Q: The target is nucleoside 2-deoxyribosyltransferase, with this sequence: MMCCFNTLSTYITMYKEKIKIYLSARISKDAQTYNKKVCSQLESPIEVFLPQEHNPWNINHKKMPKKIVDMDIQAMKESDMCLLLPDYGRDCAYEIGWYSNSQKPIVVFIEAQTEWLRDWMVKGGVNYIITNNKETYWILKEDPILSHKKILHIQNIQDLNTIIKKIYVQNKKLFS

The starting design is a 64-residue minibinder: MEIDVDAYSDAELTALIENAEVLERGARIRGPRSSEAEQQAAFDAFLDRAVGGDSEESLLEPFR

Folding the sequences together gives this model.
């Protein structure tokens, strides 16, 4: 990055806005592969913070737990939106609670599901549920809690990119 | 005015998001007394120019 008086000022005013997403998902080895597959569908201006890429998993990570927590919390504060990928663990449930009090939308992407649908407080906190599976869509529409949320069916995982942009624009109420 | 997100392509949504700060400045220039139709026309012109990669000054012109 070049740094001069006019170049820096011009550079700042020419920065394009981004949609900053915090990924709330399990980070086990198999989940990490899935998380990357989903996030690979998202293109500029969407920018995703994946906790798994910033929390190296070896014996030494236990020596920096506060630093990892602080980093994740800062990413949550900087984000515009939380993307939740079920199934999730206790850390994700905490994150959903945090976001549900933040005025930032929680968007769920679920292809197939069953077990997480038992967690009433999590269901109450999420705002949008996107699925590429027709059977899952109708299960969600009949759920006593989720039926009151915005449930969106997309044809293919690739359509996540556009629908997240729509959610962002609609939620930000730009030009209102 | 509310934006009907289903009326716009991915490219249009991208341009809108990337230039959201400019849009908000344009809205302040035009002010709160515009009719709904005038707001829609200014927004559509802004968006067409944004998709075309126009300069910030050009993006603001529909609001003047």
């Amino acid at each position: 990055m070049m740094c001069c008086f006019n170049t820096l000022s011009t550079y700042i005013t020419m920065y394009k806005e981004k949609i900053k997403i915090y990924l709330s998902a399990r980070i086990s080895k198999d989940a990490q592969t899935y998380n990357k597959k989903v996030c690979s569908q998202l293109e500029s201006p969407i920018e995703v913070f994946l906790p798994q890429e910033h929390n190296p998993w070896n014996i030494n990570h236990k020596k920096m737990p506060k630093k990892i927590v602080d980093m994740d919390i800062q990413a949550m504060k900087e984000s515009d939106m939380c993307l939740l990928l079920p199934d999730y663990g206790r850390d994700c449930a905490y994150e959903i609670g945090w976001y549900s009090n933040s005025q930032k939308p929680i968007v769920v992407f679920i292809e197939a599901q069953t077990e997480w649908l038992r967690d009433w407080m999590v269901k109450g906190g999420v705002n949008y549920i996107i699925t590429n599976n027709k059977e899952t869509y109708w299960i969600l529409k009949e759920d006593p809690i989720l039926s009151h949320k915005k449930i969106l069916h997309i044809q293919n995982i690739q359509d996540l990119n556009t629908i997240i942009k729509k959610i962002y624009v609609q939620n930000k109420k730009l030009f209102s | 005015m509310e934006i009907d997100v289903d009326a716009y392509s991915d490219a249009e949504l991208t341009a809108l998001i990337e230039n959201a700060e400019v849009l908000e400045r344009g809205a302040r220039i035009r002010g709160p007394r515009s009719s709904e139709a005038e707001q829609q026309a200014a927004f559509d012109a802004f968006l067409d120019r944004a998709v075309g990669g126009d300069s910030e000054e050009s993006l603001l012109e529909p609001f003047r």

Where do they meet?

A: The binder's opening loop and first helix lie along the target's helix around K165–V169 and reach its loops at K16–E17 and P45. Side chains from the opening loop and all three binder helices gather around the target's L174 and F175. Every structure and effect here is predicted, and none is measured.

Q: The first step is D6→Q, in the binder's opening loop, where D6 forms a salt bridge with the target's K166. Does it tend to improve or spoil predicted binding?

A: It tends to spoil it, so the starting design remains the incumbent, the best so far. Q6 still hydrogen-bonds to K166, while the binder's D10 gains a hydrogen bond to N161 and stops packing on T162. A neutral amide probably cannot replace the charge attraction.

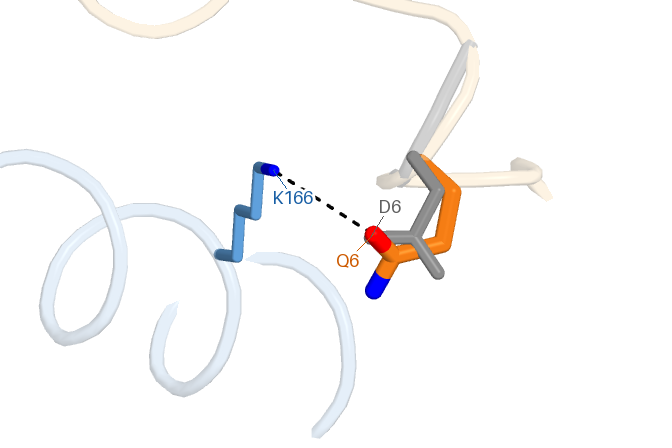
D6→Q beside the target's K166, with the old side chain gray, the new one orange and target residues blue. Each close-up shows one of several predicted models, with close polar atoms joined by dashes; the text goes by what most predictions agree on, which may be fewer bonds.

Q: The binder's E18, in the first helix, rests on the target's K16 and P45 and shares a backbone hydrogen bond with its E17. Would dropping E18→G mean missing a better binder?

A: No, predicted binding falls sharply, and the binder cannot be placed reliably. Glycine has no side chain to pack and probably loosens the helix too.

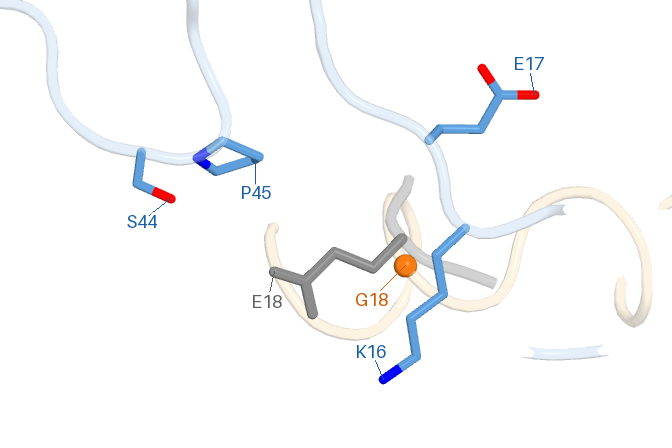
E18→G near the target's K16, E17, S44 and P45.

Q: Next come I3→L and I17→Y together. The binder's loop residue I3 touches the target's V169 and L174, and its helical I17 nestles among I19, P45, K165, Y168 and V169. Any binding penalty?

A: Yes, a large predicted penalty, with no dependable pose. Tyrosine may be too bulky for that pocket, though the leucine could contribute.

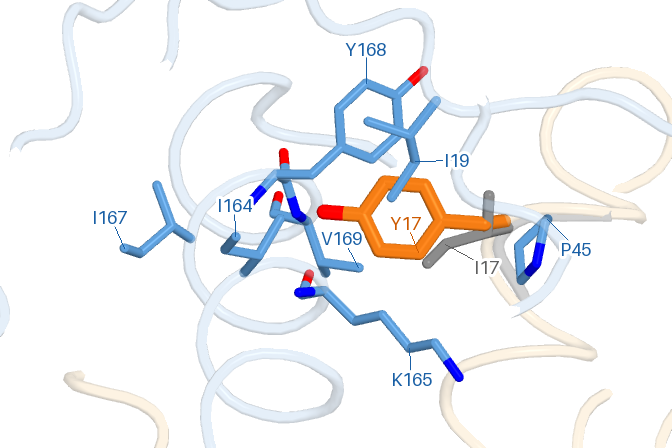
I17→Y, overlaid on the earlier pose, among the target's I19, P45, K165, Y168 and V169.

Q: F43, in the binder's second helix, lies against the target's F175. What's the verdict on F43→Y?

A: Very unfavourable, with much weaker predicted binding and an uncertain placement. The added hydroxyl may sit poorly in a nonpolar cluster, but no contacts are available to explain so large a drop.

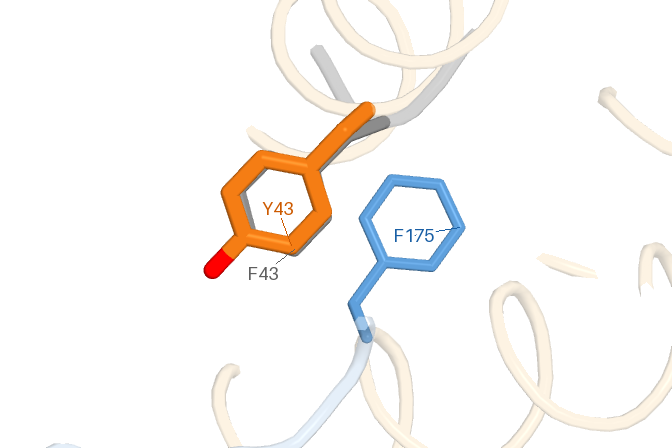
F43→Y, overlaid on the earlier pose, beside the target's F175.

Q: Now I17→V with A20→G. The binder's I17 occupies that same pocket, and A20, a turn further on, touches the target's L174. Does the pair improve or spoil predicted binding?

A: It spoils it badly, and no convincing pose emerges. Valine may underfill the pocket and glycine may weaken the helix; their shares cannot be separated.

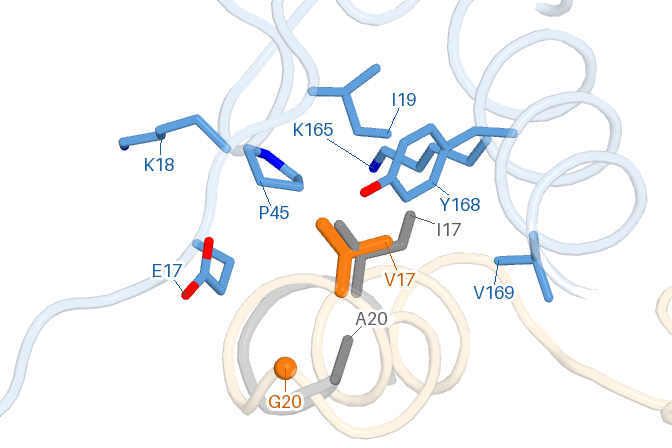
I17→V and A20→G near the target's E17, I19, P45, Y168 and V169.

Q: I17→F changes the pocket residue again, alongside E56→L in the binder's third helix, where E56 only grazes the target's T13. Would skipping this pair lose a better binder?

A: No, binding is predicted to decline steeply, again without a trustworthy pose. Every I17 variant so far fares badly, which suggests a pocket suited to isoleucine's shape, although each carries a second mutation.

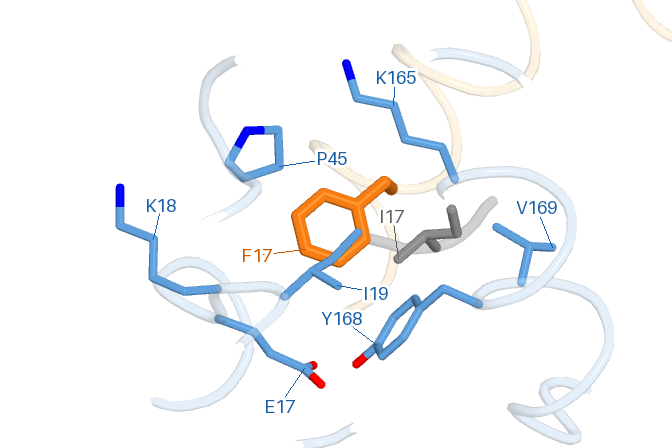
I17→F among the target's I19, P45, K165, Y168 and V169.

Q: Back to the binder's E18, with its packing on the target's K16 and P45 and its backbone bond to E17. Any penalty from E18→Y?

A: Yes, a predicted penalty, though milder than with glycine. Y18 keeps only the P45 contact, and the binder's F43 leaves F175. Bulk alone seems insufficient: glutamate's flexible, acidic side chain probably suits the neighbouring lysine and allows the backbones to meet.

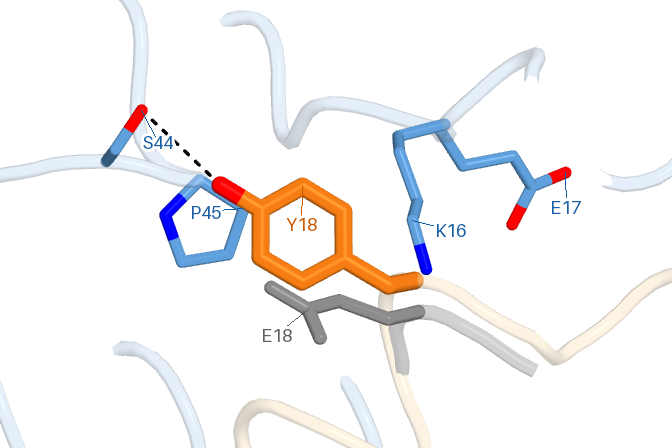
E18→Y near the target's K16, E17, S44 and P45.

Q: The binder's first residue, M1, leans on the target's F175. What's the verdict on M1→V?

A: Unfavourable, with weaker predicted binding. V1 still reaches F175, but the binder's I3 loses L174, and a new hydrogen bond from its N19 to the target's K16 does not compensate. A short, branched side chain may fit the ring less well.

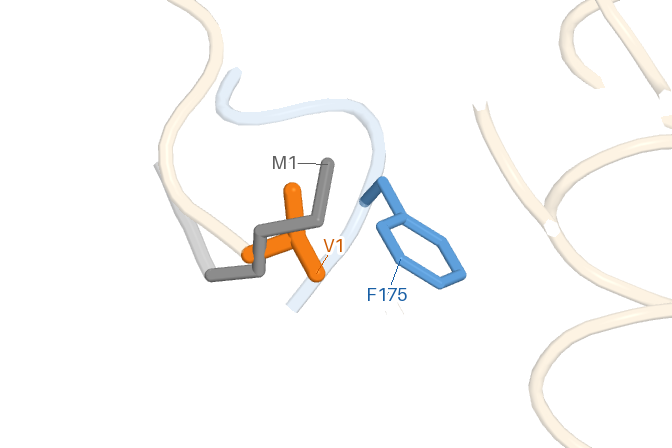
M1→V beside the target's F175.

Q: A20→R and E21→G come together in the binder's first helix. A20 touches the target's L174, and E21 just brushes its E17. Do they improve or spoil predicted binding?

A: They improve it, and this becomes the incumbent. R20 packs on the target's E17, Y168 and L174, forms a salt bridge with E17, and hydrogen-bonds to Y168 and the backbone of K18. G21's backbone also hydrogen-bonds to E17, while the binder's I3 loses L174 and F43 loses F175.

Arginine's reach and charge plausibly suit this polar patch, and removing E21 may ease repulsion from the target's E17. Neither mutation can take sole credit.

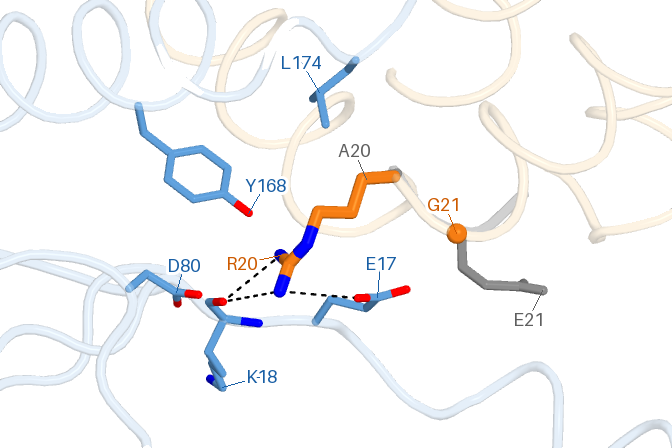
A20→R and E21→G near the target's E17, K18, D80, Y168 and L174.

Q: Q39, in the binder's second helix, packs against the target's F175. Would dropping Q39→M mean missing a better binder?

A: Yes, keep it; it is predicted to bind better and becomes the incumbent, with R20 and G21 retained. M39 stays on F175, the binder's I3 and F43 join it there, and E24 meets L174. R20 loses L174 and F63 loses F175. Methionine is about as long as glutamine but nonpolar, so it probably makes a better neighbour for the aromatic ring.

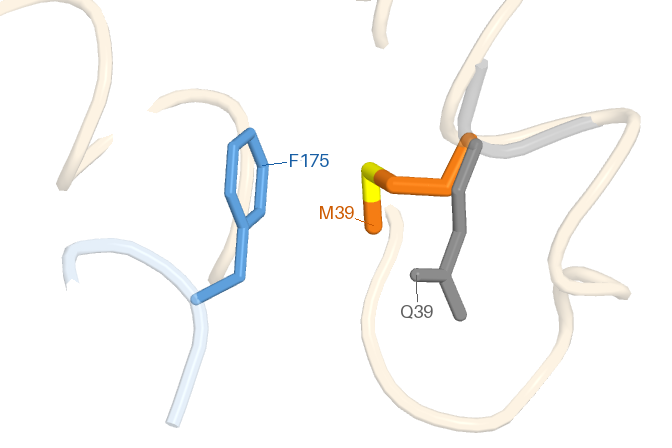
Q39→M beside the target's F175.

Q: Next are V5→Y and D6→K in the binder's opening loop. V5 covers the target's K166, V169 and Q170, and D6 pairs with K166. Any binding penalty?

A: Yes, a heavy one is predicted. Y5 keeps only Q170, and K6 scarcely meets K166. The binder's L16 gains L174, but D10 stops packing on T162 and E24 on L174. Setting lysine against lysine probably hurts, consistent with D6→Q, though the tyrosine's lost packing may matter too.

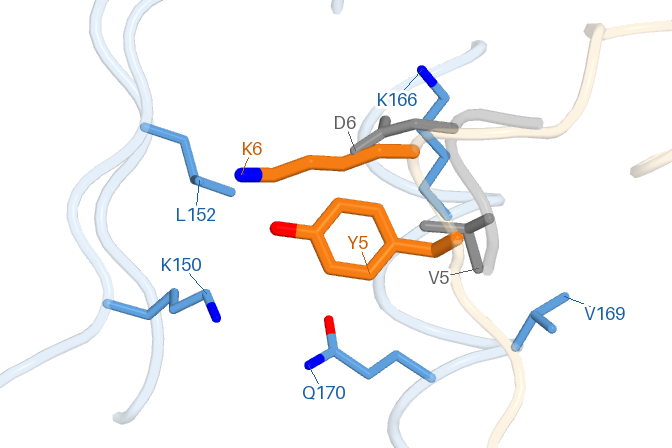
V5→Y and D6→K near the target's K166, V169 and Q170.

Q: D10, in the binder's first helix, hydrogen-bonds to the target's T162, packs on T162 and K165, and forms a salt bridge with K165. What's the verdict on D10→S?

A: Unfavourable; predicted binding weakens. Serine preserves only the hydrogen bond to T162. Being shorter and neutral, it likely cannot serve this lysine-rich face as aspartate does.

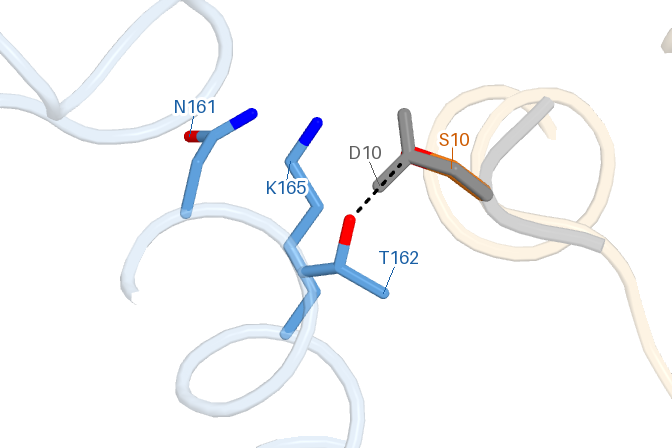
D10→S near the target's N161, T162 and K165.

Q: F43→Y returns, now on the incumbent carrying R20, G21 and M39, where F43 touches the target's F175. Does it improve or spoil predicted binding here?

A: It spoils it, though less severely than before. Y43 packs on F175 and hydrogen-bonds to its backbone. The binder's Y8 and L16 gain F175 and L13 gains V169, while I3 loses V169, E24 loses L174 and D10 stops packing on T162. Accommodating the hydroxyl may disturb the surrounding fit by more than its bond repays.

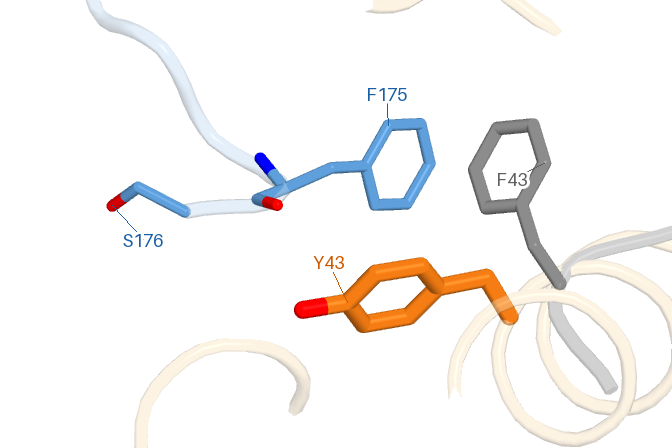
F43→Y beside the target's F175 and S176.

Q: Consider L16→I with F43→K. The binder's L16, in the first helix, touches the target's V169, and F43 touches F175. Would leaving them out lose a better binder?

A: No, predicted binding declines. I16 contacts F175 instead of V169. K43 packs on F175 and hydrogen-bonds to the backbone of the target's S176, but the binder's M39 loses F175. A charge may disrupt this nonpolar cluster, although the isoleucine could share the blame.

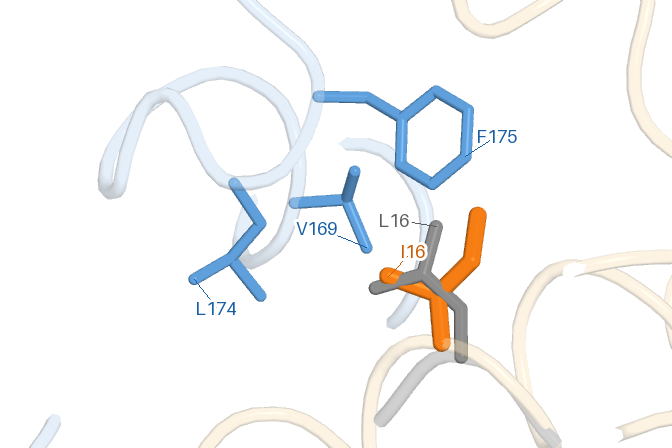
L16→I near the target's V169, L174 and F175.

Q: The binder's M1 still rests on the target's F175. Any penalty from M1→Q?

A: Yes, a large predicted penalty. Q1 finds no lasting contact with the target. The binder's A27 also loses F175, I3 loses V169, and D10 stops packing on T162. Taken with the valine result, this suggests that position 1 needs both length and nonpolar character.

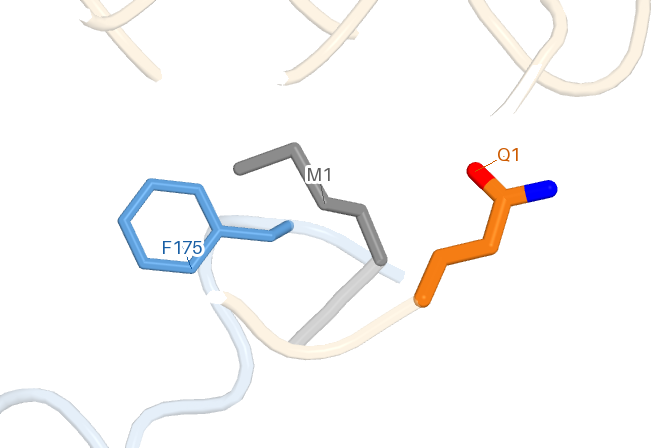
M1→Q beside the target's F175, with the old binder overlaid on the new pose.

Q: E24, in the binder's first helix, packs on the target's L174. What's the verdict on E24→G?

A: Strongly unfavourable: predicted binding is far weaker, and the pose is unresolved. The lost packing alone hardly explains that. Another glycine so near G21 may destabilise the helix.

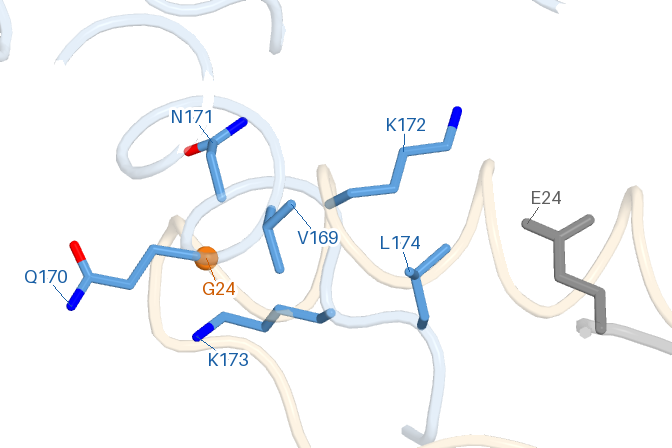
E24→G, overlaid on the earlier pose, near the target's K172, K173 and L174.

Q: The binder's R20 packs on the target's E17 and Y168, with a salt bridge to E17 and hydrogen bonds to Y168 and the K18 backbone. It also lies near the like-charged K172. Does R20→Y improve or spoil predicted binding?

A: It spoils it. Y20 packs on K172 and L174 but gives up the polar network. The binder's I3 and L23 also lose F175, and E24 loses L174. Arginine's bonds appear to outweigh any repulsion from K172.

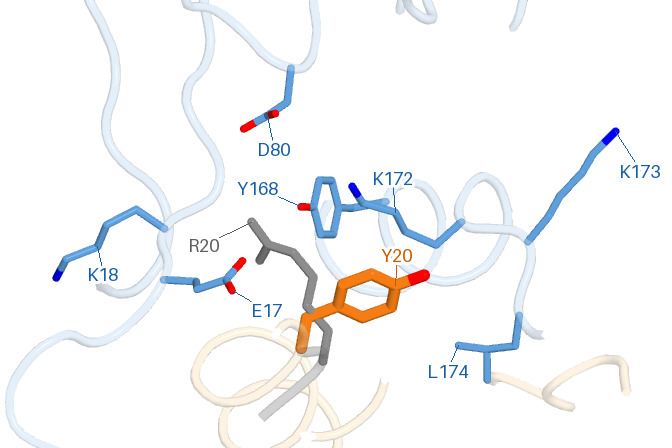
R20→Y near the target's E17, K18, Y168, K172 and L174.

Q: Which design is best overall?

A: The one carrying A20→R, E21→G and Q39→M. It has a confidently modelled interface and is predicted to bind better than the start. Its sequence is: MEIDVDAYSDAELTALIENRGVLERGARIRGPRSSEAEMQAAFDAFLDRAVGGDSEESLLEPFR

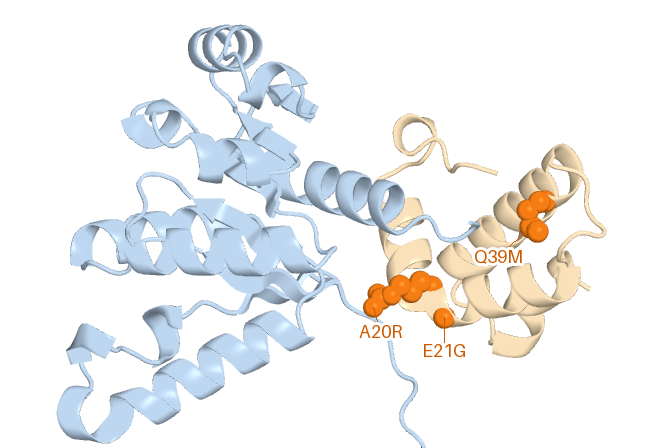
The whole final complex, with the target pale blue, the binder pale orange and side chains that differ from the start as orange spheres.

Q: What does this target want from a binder?

A: The predictions favour nonpolar side chains around the target's F175, particularly methionine at binder positions 1 and 39 and phenylalanine at 43. They favour acidic residues at 6 and 10, facing the target's K166 and K165, and arginine at 20 to engage its E17, K18 backbone and Y168, accompanied here by G21. Isoleucine at 17 appears to suit the pocket between the target's P45 and Y168, though that evidence comes only from paired mutations. Glutamate is preferred at binder positions 18 and 24.

They disfavour glycine at 18 or 24, removing the acidic charges opposite the lysines, and probably resizing the side chain at 17. Polar replacements beside F175 also fare worse, even when they add a hydrogen bond.